Engineer: How does a small helical binder grip a surface where greasy patches and tyrosine rings lie among lysines and arginines? That is the problem at this site on the regulatory protein RecX from Eubacteriales.

The target sequence is MAQRITNTNLKVNKCGKNRIKQNLYNKGIDRSTIDSVISDIDSDVEFENAMHLAKKRYERVKNEDRNKIYQKVSQHLAYKGFSYDIIKRVLNKLLNCDESDYC

The starting minibinder is SSSLDESFFDRLMRANQKNLELMKSMLSQVFSPEEIEQFFDEHYEGDKGDNDQADIMKAVMKAVEERRASQ

Analyst: It has to cover the nonpolar parts while giving the charged groups partners or water. At the start, binder helix 1 lies across the target's Y70, Y84 and I87, and helix 2 meets its Y79 and nearby basic residues. Every structure and outcome here is computed, not measured by experiment.

Engineer: What happens with L20W+F40L+Q53L, one replacement in each helix?

Analyst: The candidate ranks lower. W20 keeps leucine's contact with target Y79 but loses target A78, perhaps because the broad ring fits poorly. L40 still touches Y79, and L53 gains a backbone hydrogen bond with target Q75. Elsewhere, binder D52 loses its salt bridge to target K72. The starting design remains the current lead.

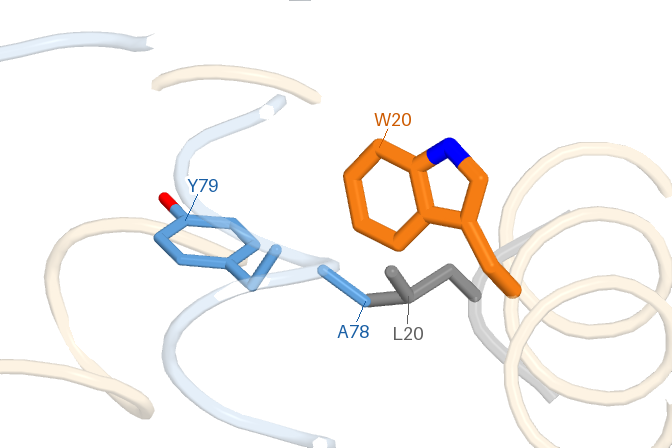
L20W beside target A78 and Y79, with the old side chain gray, the new one orange and target residues blue. Only one of the repeated predictions is pictured each time, with dashes for its possible hydrogen bonds; a bond that most other predictions lack is treated as absent in the text.

Engineer: And F9Y+E37Q+D52M?

Analyst: It ranks far lower, with no reliable binding arrangement. F9, in helix 1, sits against target Y84, I87, K88 and L91, where an added hydroxyl may be hard to accommodate. The other replacements remove the charges that pair with target R19 and K72, so the blame cannot be assigned.

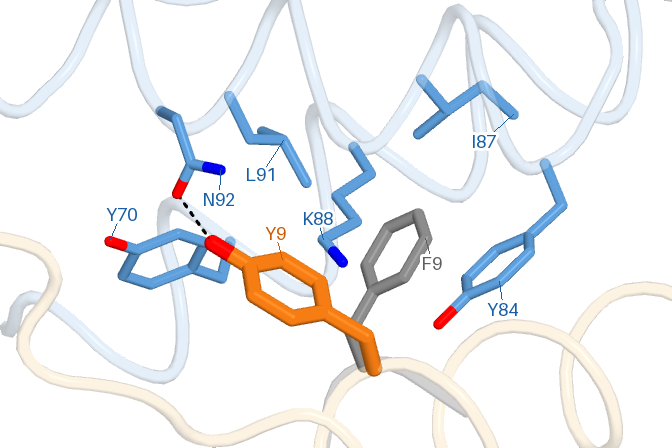
F9Y among target Y70, Y84, I87, K88 and L91.

Engineer: What about M13F+N16Q+E37K?

Analyst: That is predicted to be harmful. In helix 1, F13 keeps methionine's contacts with target Y84 and I87, while Q16 retains the hydrogen bond to target S74 and adds one to the backbone of Q71. However, K37 puts a positive charge where glutamate paired with target R19, and binder L20 comes away from target A78 and Y79. Those losses may outweigh the new bond.

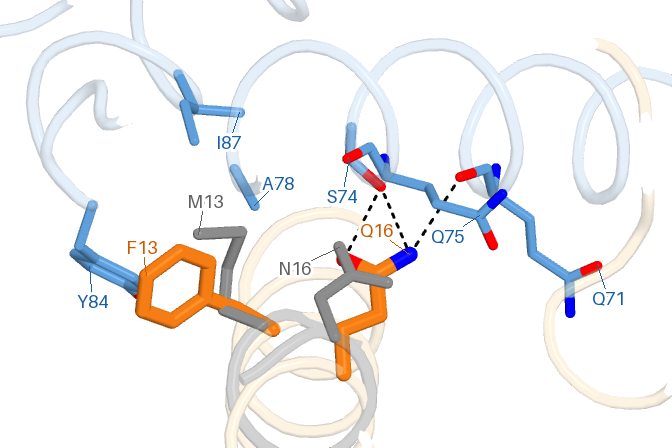
N16Q and M13F near target Q71, S74, Y84 and I87.

Engineer: How does E6R+F9I+M13R fare?

Analyst: It ranks much lower, and the complex cannot be modelled with confidence. R6 reverses the loop charge that paired with target K88, I9 removes an aromatic ring, and R13 brings charge to the greasy patch at target Y84 and I87. Any of these could be costly.

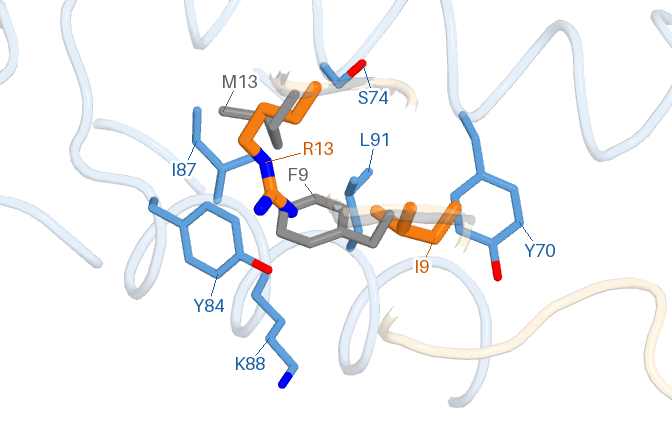
F9I and M13R laid onto the earlier pose, near target Y84, I87 and K88.

Engineer: What does L4W+L12Q+E45K do?

Analyst: It is predicted to be very harmful. W4, in the opening loop, keeps target Y70 but loses N92. Polar Q12 also holds Y70 but gives up leucine's packing against target Q71 and S74. In helix 2, K45 forfeits the salt bridge to target K80, as expected for like charges.

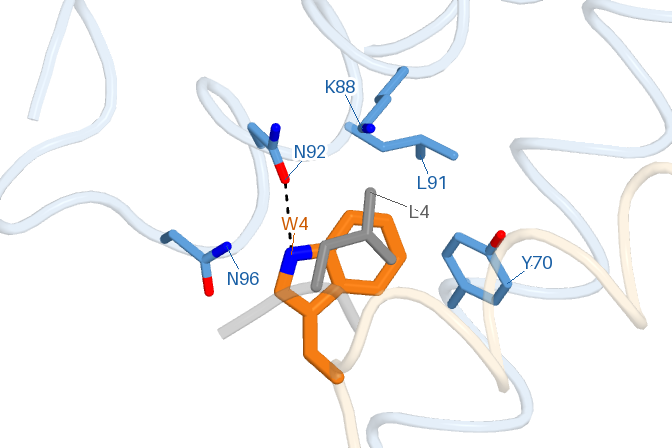
L4W near target Y70, L91 and N92.

Engineer: And F8A+D47P+K48N?

Analyst: This candidate ranks higher and becomes the current lead. F8, in helix 1, lay against target N67 and Y70. With alanine there, the binder shifts, and both A8 and L12 meet target Y102, while binder M13 gains a backbone hydrogen bond with target Y84. The smaller side chain may make room for Y102. Loop residues P47 and N48 have no lasting target contact, but could contribute by shaping the loop.

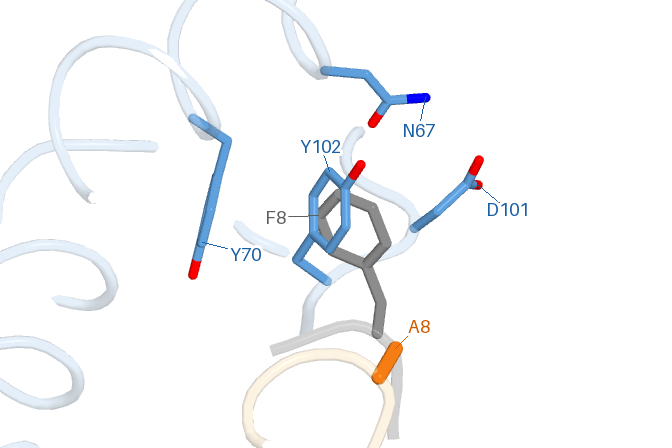
F8A near target N67, Y70 and Y102.

Engineer: From that lead, what comes of E37Q+G49H+D50K?

Analyst: It ranks far lower. Q37 preserves the backbone hydrogen bond with target Y79. In the loop after helix 2, H49 trades glycine's backbone bond with target R57 for contact with R60, while K50 loses aspartate's contact with R60. The Y102 packing disappears too. Added positive charge and a less pliable loop plausibly suit these arginines poorly.

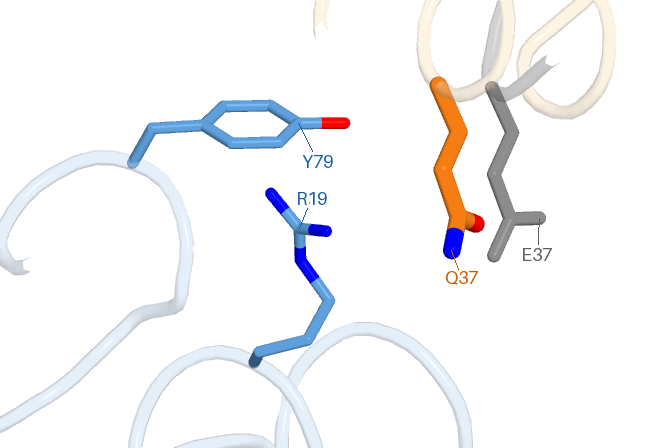
E37Q beside target R19 and Y79.

Engineer: What about F9L+F40E+Y44V?

Analyst: The predicted harm is large, and no dependable pose emerges. F9 covered target Y70, Y84, I87 and K88, while F40 and Y44 both leaned on target Y79 from helix 2. Replacing these rings with smaller or charged groups probably strips too much nonpolar cover from both helices.

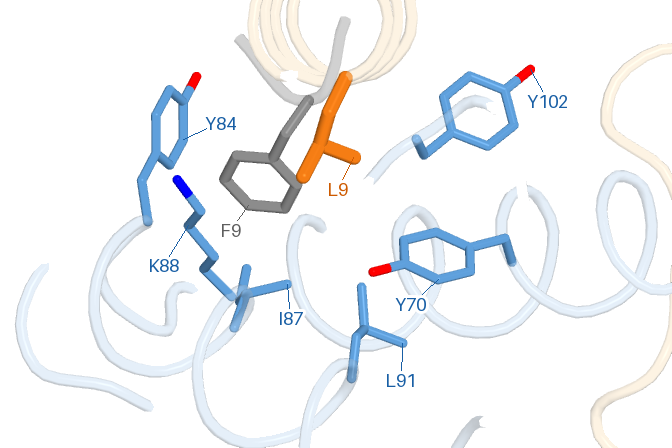
F9L laid onto the earlier pose, among target Y70, Y84, I87 and K88.

Engineer: And F9E+D41M+E45W?

Analyst: This ranks far lower, without a trustworthy model of the complex. E9 brings a carboxylate to a largely nonpolar patch. Helix 2 undergoes the opposite change, losing the acids that bonded to target Y79, H76 and K80. Both swaps look chemically mismatched.

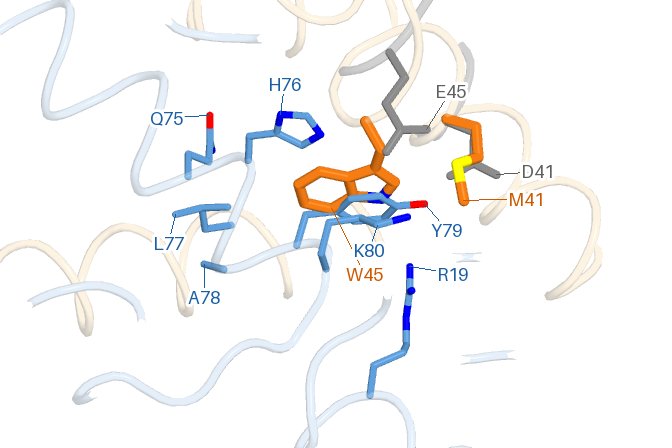
E45W and D41M laid onto the earlier pose, near target H76, Y79 and K80.

Engineer: How does N19L+D41E+Y44F compare?

Analyst: It ranks lower. Binder position 19 stays clear of the target. E41 keeps the hydrogen bond to target Y79 and reaches K80, but binder E45 loses its own bridge to that lysine, so the pairing merely changes hands. F44 packs as tyrosine did but lacks its hydrogen bond to target Q75. The Y102 contacts also vanish.

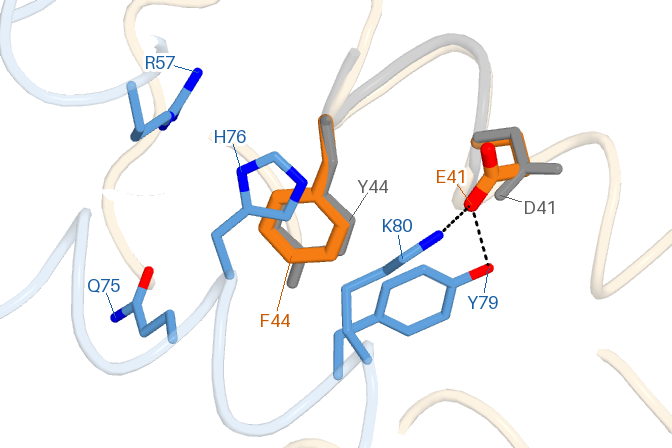
Y44F and D41E near target Q75, H76, Y79 and K80.

Engineer: What follows from F9W+N19V+E37R?

Analyst: It is predicted to be strongly harmful, leaving the binder's placement uncertain. Tryptophan may be too large for phenylalanine's place between target Y70 and I87. V19 is a weaker helix former at a noncontacting position, and R37 adds positive charge near target R19. Their effects cannot be separated.

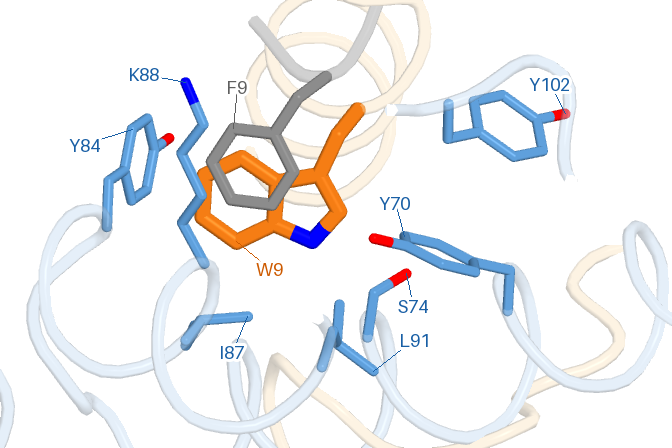
F9W laid onto the earlier pose, among target Y70, Y84, I87 and K88.

Engineer: And G49R+D50P+Q53N?

Analyst: The candidate ranks much lower. R49 and P50 lose the loop's contacts with target R57 and R60, and N53, in helix 3, only grazes target E64 and K72. The binder shifts and leaves target Y102. Exchanging glycine and adding proline may force an unsuitable loop shape.

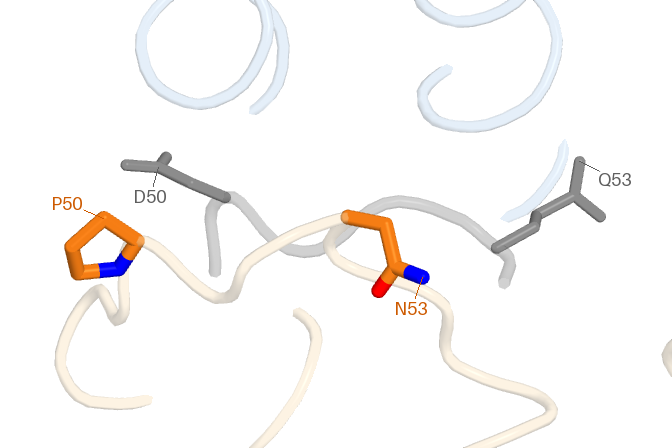
Q53N and D50P with the old binder laid onto the new pose, with no target residue near enough to draw.

Engineer: What about R14G+L20F+Y44L?

Analyst: It ranks far lower. R14 only brushed target Y84, but glycine could destabilize helix 1. F20 keeps target Y79 while exchanging A78 for Q75. L44 also keeps Y79 and gains a backbone bond with target R57, but loses tyrosine's reach to Q75 and H76. Packing against target Y102 is lost as well.

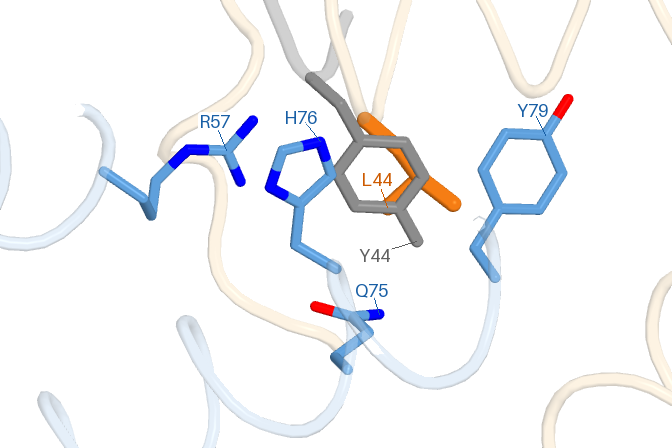
Y44L near target R57, Q75, H76 and Y79.

Engineer: How does A8V+F9V+M13F do, all in helix 1?

Analyst: It is predicted to be harmful, and the pose moves. V8 loses target Y102. V9 still touches target Y84 and K88 but appears too short for Y70 and I87. F13 retains Y84 and I87, yet loses methionine's contact with target A78 and the backbone bond with Y84.

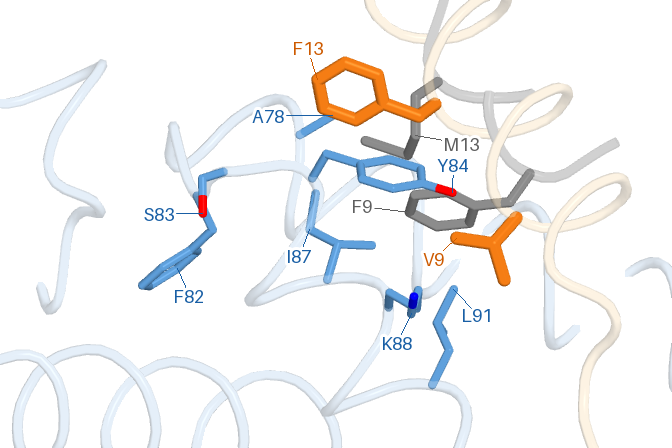
F9V and M13F near target A78, Y84, I87 and K88.

Engineer: And L20I+F40L+Q53N?

Analyst: This is predicted to be helpful and becomes the current lead. I20 keeps target A78 and Y79, L40 keeps Y79, and N53 gains packing and a backbone hydrogen bond with target Q75. Binder N16 now reaches A78, although Y44 leaves Q75 and H76. F40L and Q53N each appeared in a lower-ranking candidate, so the benefit seems to depend on context, perhaps on a compact residue at 20.

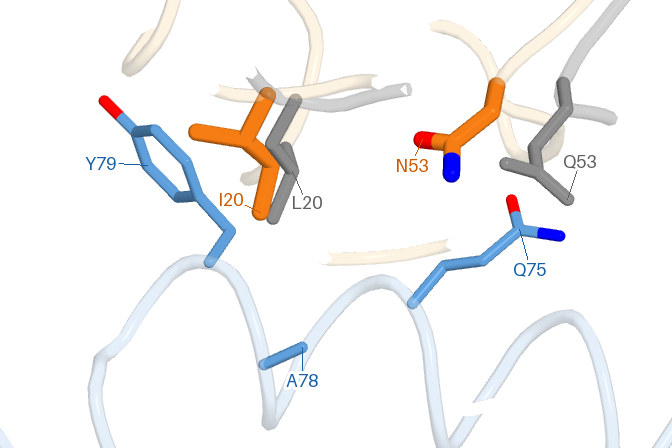
L20I and Q53N beside target Q75, A78 and Y79.

Engineer: Building on that, what does L4P+L12M+Q17N give?

Analyst: It ranks far lower, with no convincing docked structure. L12 rested against target Y70, Q71 and Y102, whereas L4 had no stable contact and Q17 only skimmed target A78 and Y84. Altered packing at 12 or changed backbone preferences could be responsible, but the contacts do not settle it.

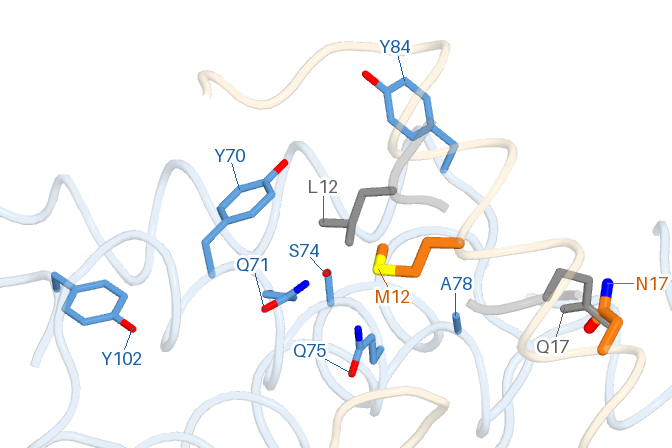
L12M and Q17N near target Y70, Q71, A78, Y84 and Y102.

Engineer: What about L12M+P47S+K62Q?

Analyst: That ranks lower. M12 keeps target Y70 and gains S74 but loses Q71 and Y102, and binder A8 also leaves Y102. Loop residue S47 hardly reaches the target, and Q62 in helix 3 makes no steady contact. Leucine's branched shape may fit better, though methionine evidently can still give a pose.

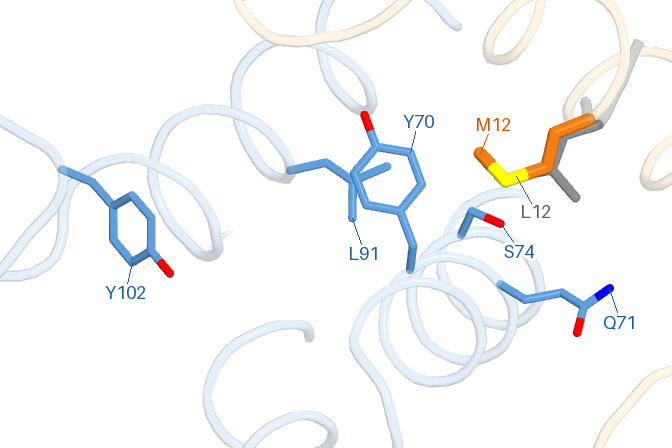
L12M near target Y70, Q71, S74 and Y102.

Engineer: And L12F+D41V+N53L?

Analyst: It is predicted to be very harmful, and no binding mode is credible. F12 may crowd the space by target Y70 and Y102. V41 cannot reproduce aspartate's salt bridge to target R19 or its side-chain hydrogen bond to Y79. L53 replaces the residue against target Q75, although leucine made that contact in an earlier candidate.

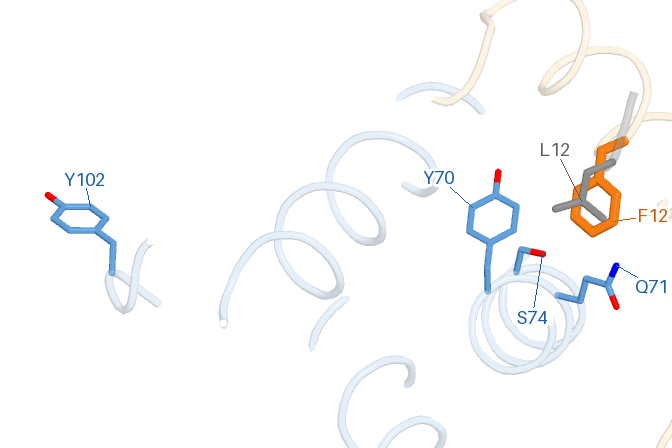
L12F among target Y70, Q71, S74 and Y102.

Engineer: Which design comes out best overall?

Analyst: The one carrying F8A+D47P+K48N and L20I+F40L+Q53N. It ranks far higher than the start and has a confidently predicted interface, though real binding is unknown.

Its sequence is SSSLDESAFDRLMRANQKNIELMKSMLSQVFSPEEIEQFLDEHYEGPNGDNDNADIMKAVMKAVEERRASQ

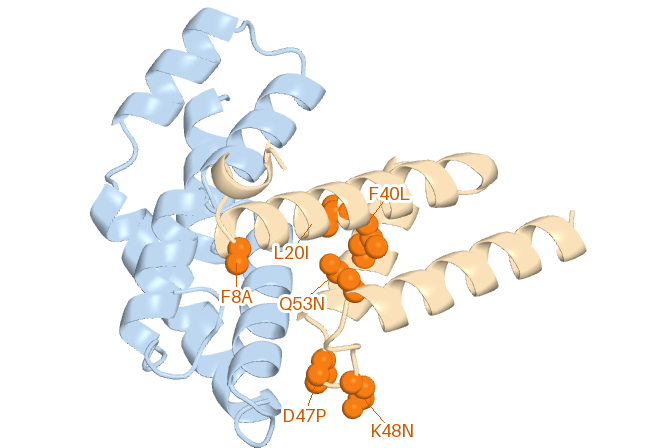
The final complex, with the target pale blue, the binder pale orange and side chains differing from the start as orange spheres.

Engineer: So what does this target want from a binder?

Analyst: The predictions favor a closely fitted nonpolar face on helix 1. That means a small residue at 8 and leucine at 12 by target Y102, phenylalanine at 9 against target Y70, Y84, I87 and K88, and methionine at 13 over A78, Y84 and I87. Binder N16 supplies a hydrogen bond to target S74, and N53 meets target Q75.

Around target Y79, they favor compact hydrophobic residues at 20 and 40, with tyrosine at 44. Acids at 37 and 41 pair with target R19, and another at 45 pairs with target K80.

They disfavor losing or reversing those charges, enlarging position 20, replacing F9 or L12, and disturbing G49 and D50 in the loop. Because replacements always come in groups, each preference for a single position remains an inference.